Student: The target is a helix-turn-helix domain-containing protein from Bacillota. Where does the binder sit on it?

Target: MLVKSDSEKEKKIVEDIITNDEQLKQQHELFVAEMAFKQEMINARKTLSLTQKDVSRLSGLSQQAVSRIENGASGTISTVIKYLNSLGYTLSIKKNC

Starting binder: GFEMEIKGKNFSVKIELKGNRIKLNIKIKGEEKLSISEIRMMKIFLNIALKLVRSAMEGKEPTEEDRKVIREIDEFIERLIRLLEEKEAAQ

Tutor: It covers a helical face and the strand near the target's C-terminus. The binder's first strand pairs with target residues Thr90 to Asn96, while its first helix lies across Phe37, Glu40 and Tyr89. All structures and binding outcomes here are computed, not measured.

Student: What happens with E5L, E38H and L52E? Binder Glu5 pairs backbones with target Ser92, Glu38 lies against target Tyr89 and hydrogen-bonds to it through the backbone, and Leu52 has no regular partner.

Tutor: This is a far poorer predicted binder than the start. It has no reliable pose, and the three mutations cannot be judged separately.

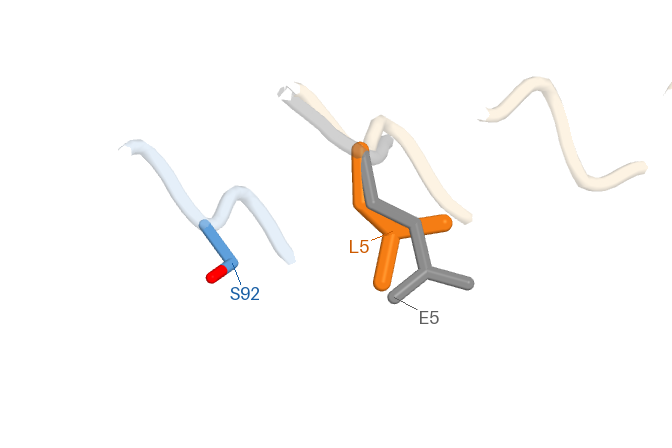
E5L beside target Ser92, overlaid on the earlier pose, with the old side chain gray, the new one orange and target residues blue. Only one of the repeated predictions is pictured each time, with dashes for its possible hydrogen bonds; the text follows the consensus of the predictions, so the two can differ.

Student: And R40Y? Binder Arg40 rests against target Glu40.

Tutor: That also gives a far poorer predicted binder, with no dependable placement. A rigid aromatic ring probably suits the acidic neighbor less than a flexible, polar side chain does.

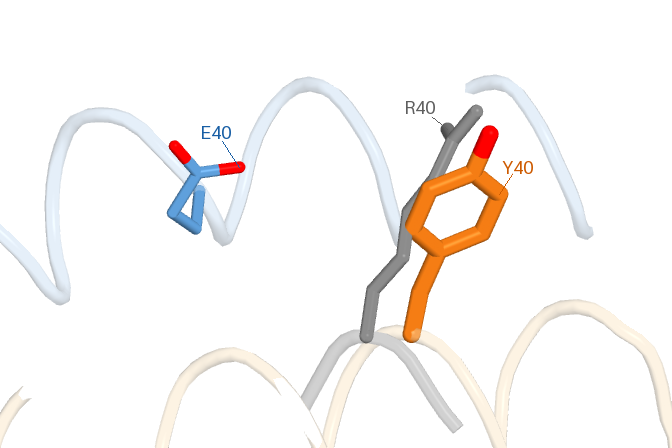
R40Y beside target Glu40.

Student: What about E3D, E38Q and M41I? Binder Glu3 pairs backbones with target Lys94, Glu38 meets Tyr89, and binder Met41 nestles among target Phe37, Glu40, Leu84 and Tyr89.

Tutor: The design is a far poorer predicted binder, and its pose is uncertain. Branched isoleucine may fit that pocket badly, though either accompanying mutation could be responsible.

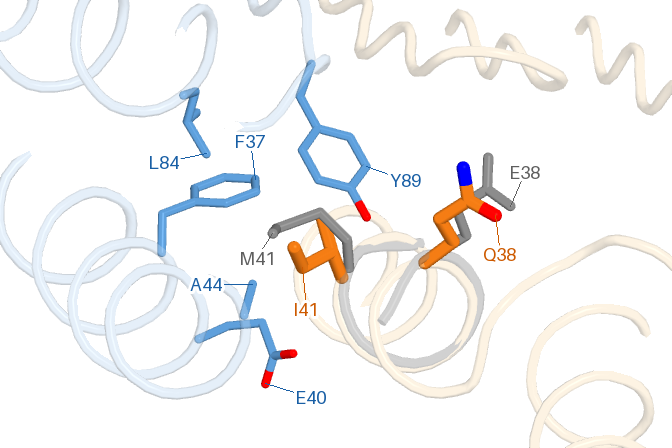
M41I and E38Q overlaid on the earlier pose, with target Phe37, Glu40, Ala44, Leu84 and Tyr89.

Student: Suppose that same methionine changes alone, as M41F?

Tutor: The result is a better predicted binder and becomes the working design. Binder Phe41 keeps the old contacts and adds target Met41 and Ala44, so the ring likely fills this largely hydrophobic pocket more completely. Binder Ser37 loses its hydrogen bond to target Tyr89.

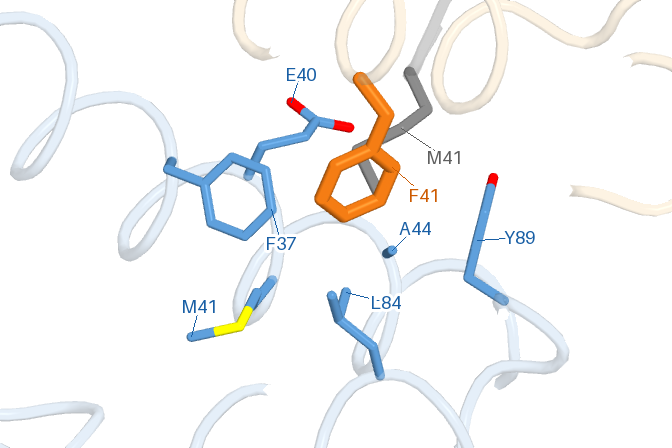
M41F among target Phe37, Glu40, Met41, Ala44, Leu84 and Tyr89.

Student: How do S37A, F41T and E58S fare? Binder Ser37 now hydrogen-bonds to target Glu40, Phe41 occupies the pocket, and Glu58 is in a loop without lasting target contact.

Tutor: They make a far poorer predicted binder than the working design, with no settled pose. Threonine would leave much of the pocket empty and alanine lacks serine's hydroxyl, but neither effect is isolated.

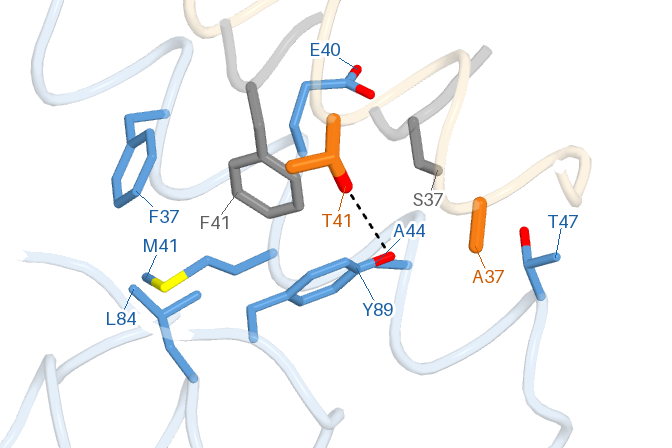
F41T and S37A with target residues including Phe37, Glu40, Leu84 and Tyr89.

Student: What does I48K do? Binder Ile48 touches target Ala33.

Tutor: It yields a poorer predicted binder. The lysine contacts target Leu30 instead, and its charge is probably a bad match for this nonpolar patch.

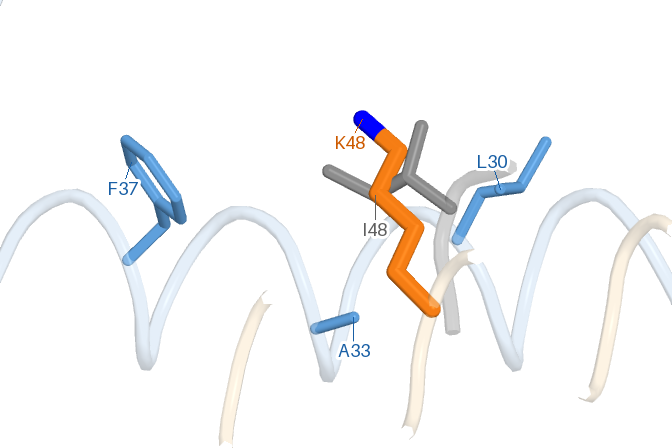
I48K near target Leu30, Ala33 and Phe37.

Student: And E3Q, where the binder's backbone pairs with target Lys94?

Tutor: Predicted binding is about the same, so the mutation is not kept. Gln3 makes the same backbone hydrogen bond, which needs no side-chain charge.

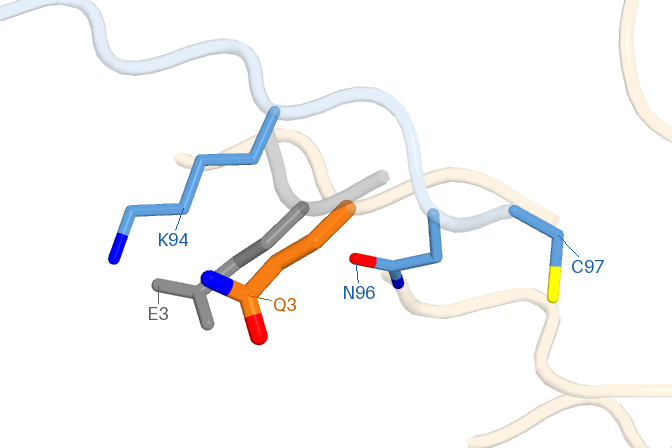
E3Q near target Lys94, Asn96 and Cys97.

Student: What about I36L? Binder Ile36 makes no consistent target contact.

Tutor: This is an equally good predicted binder, and isoleucine stays. Leucine finds no partner either, so the interface presumably notices little.

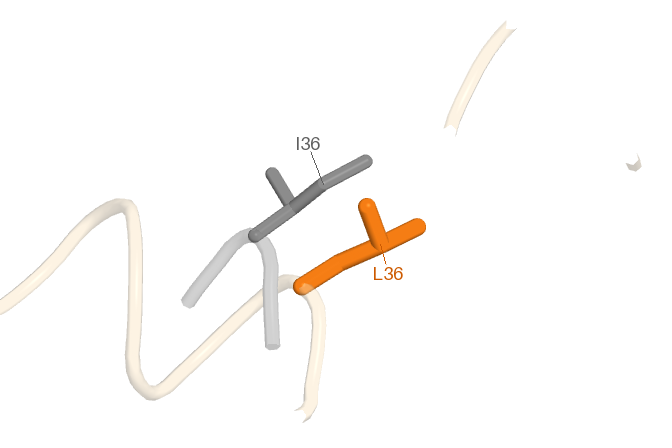
I36L, with no target residue close enough to draw.

Student: What of R40V, F45V and R54Q? Binder Arg40 now forms a salt bridge with target Glu40, Phe45 leans on target Leu91, and Arg54 has no regular partner.

Tutor: Together they give a far poorer predicted binder that cannot be placed reliably. The valines remove a polar partner and shrink a hydrophobic contact, and either might matter.

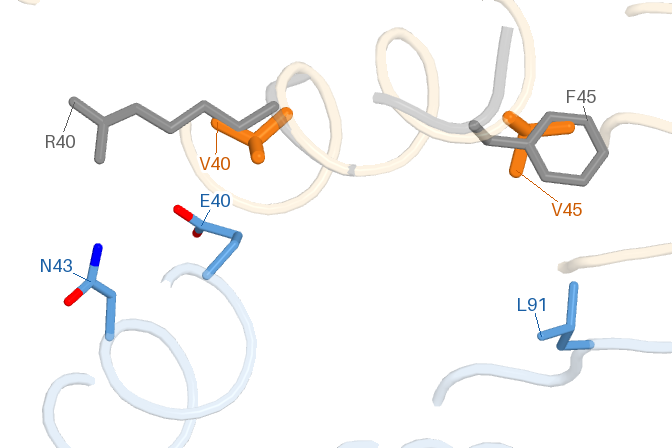
R40V and F45V overlaid on the earlier pose, with target Glu40, Asn43 and Leu91.

Student: And S35G? Binder Ser35, in a loop, only grazes target Tyr89.

Tutor: It is neither a better nor a poorer predicted binder, so serine remains. Glycine loses that faint contact, which apparently contributes little.

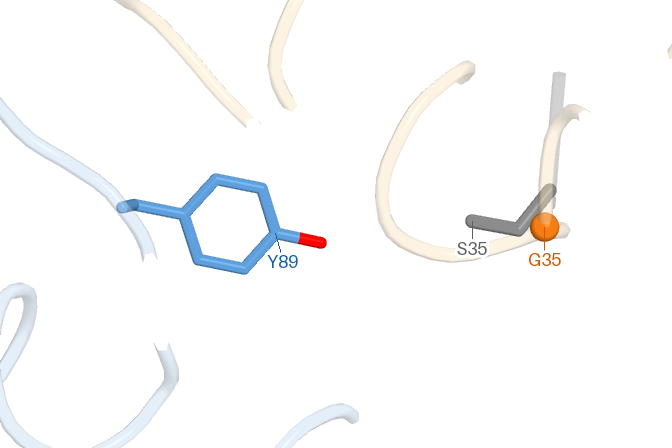
S35G near target Tyr89.

Student: How about R40E, F41Y and E58R? These replace the binder's salt-bridging arginine, its pocket phenylalanine and the loop glutamate with no steady partner.

Tutor: That design is a far poorer predicted binder, without a trustworthy pose. The new glutamate could repel target Glu40, and tyrosine could bury a hydroxyl in the pocket, but their shares are unknown.

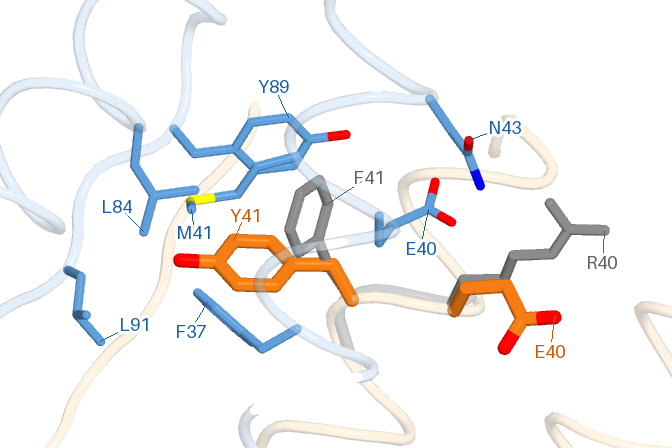
F41Y and R40E overlaid on the earlier pose, with target residues including Phe37, Glu40, Leu84 and Tyr89.

Student: What happens with E38Y alone? Binder Glu38 has the packing contact and backbone hydrogen bond with target Tyr89.

Tutor: It is a far poorer predicted binder, again with no clear pose. A second ring may crowd Tyr89, or the acid itself may matter, since the histidine and glutamine designs also fare badly, albeit with other mutations present.

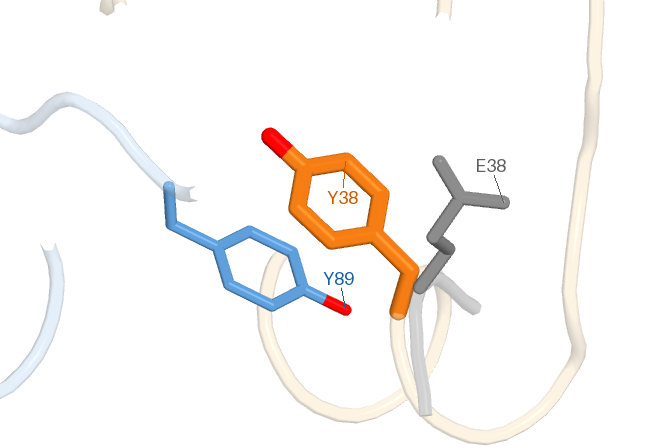
E38Y overlaid on the earlier pose, beside target Tyr89.

Student: And I6L? Binder Ile6 just brushes target Thr90 and Leu91.

Tutor: The two are comparable predicted binders, and isoleucine is retained. Leucine settles against target Leu91, but that added packing brings no evident gain.

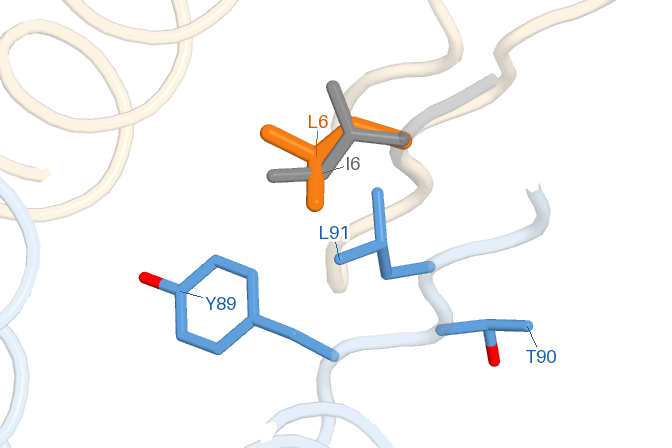
I6L near target Tyr89, Thr90 and Leu91.

Student: What about S37V, at the binder serine that hydrogen-bonds to target Glu40?

Tutor: This one is a poorer predicted binder. Valine reaches target Ala44, Thr47 and Tyr89, yet those contacts seemingly cannot make up for the lost hydrogen bond.

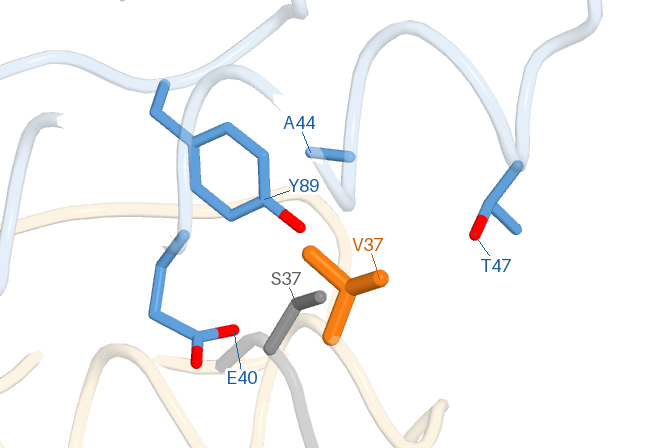
S37V among target Glu40, Ala44, Thr47 and Tyr89.

Student: How do E3Q, R40N and N47M do together? Binder Glu3 pairs with target Lys94, Arg40 has its salt bridge to target Glu40, and Asn47 makes no lasting contact.

Tutor: They produce a better predicted binder, and all three enter the working design. Gln3 keeps its backbone bond and also lies against Lys94. Asn40 touches and hydrogen-bonds to target Glu40, suggesting that a neutral polar partner suffices there. Met47 has no steady contact. E3Q alone makes no difference, which points toward the other mutations or the combination.

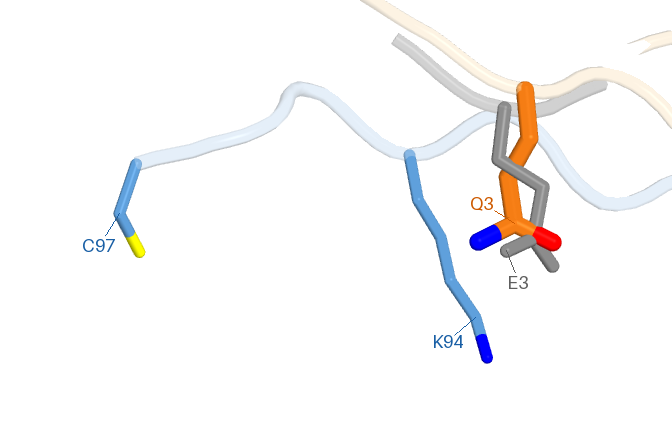
E3Q near target Lys94 and Cys97.

Student: And K51V? Binder Lys51 rests on target Glu29 and Leu30, with a salt bridge to Glu29.

Tutor: It is a better predicted binder and is carried forward. Valine gives up the salt bridge, keeps target Leu30 and gains Gln26. Compact nonpolar packing may be worth more here than a flexible ion pair.

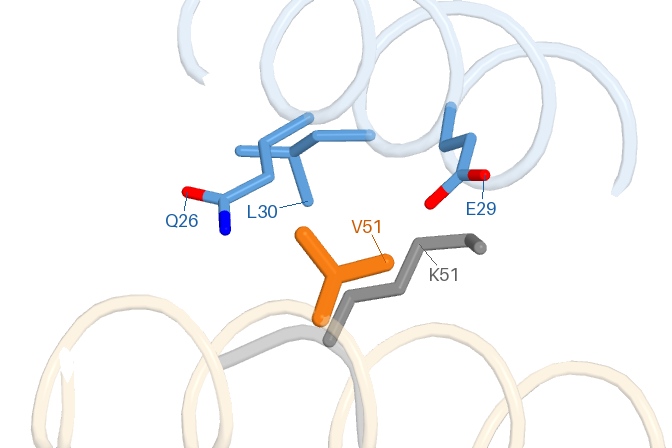
K51V near target Gln26, Glu29 and Leu30.

Student: Which design is best overall?

Tutor: The one carrying E3Q, R40N, M41F, N47M and K51V. It is a far better predicted binder than the start, and its interface is modelled with confidence.

Final binder: GFQMEIKGKNFSVKIELKGNRIKLNIKIKGEEKLSISEINFMKIFLMIALVLVRSAMEGKEPTEEDRKVIREIDEFIERLIRLLEEKEAAQ

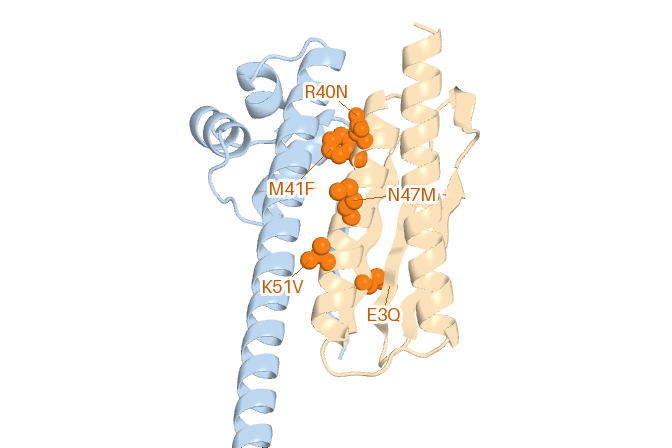
The final complex, with the target pale blue, the binder pale orange and side chains that differ from the start as orange spheres.

Student: So what does this target want from a binder?

Tutor: The predictions favor backbone pairing from binder positions 1, 3, 5 and 7 to target Asn96, Lys94, Ser92 and Thr90. Beside that strand, they favor phenylalanine at binder position 41, in the pocket lined by target Phe37, Met41, Leu84 and Tyr89. The binder's nonpolar surface continues with Met4 on target Ile93, Phe11 on Tyr89, Phe45 on Leu91, Ile44 on Ala36 and Phe37, Ile48 on Ala33, and Val51 on Leu30.

Target Glu40 is best served by hydrogen-bonding partners, such as binder Ser37 and Asn40, while binder Glu38 is worth keeping against target Tyr89. On the binder, the predictions argue against tyrosine at 38 or 40, valine at 37 and lysine at 48. Isoleucine, threonine or tyrosine at 41, and valine or glutamate at 40, are also suspect, though they appear only alongside other mutations.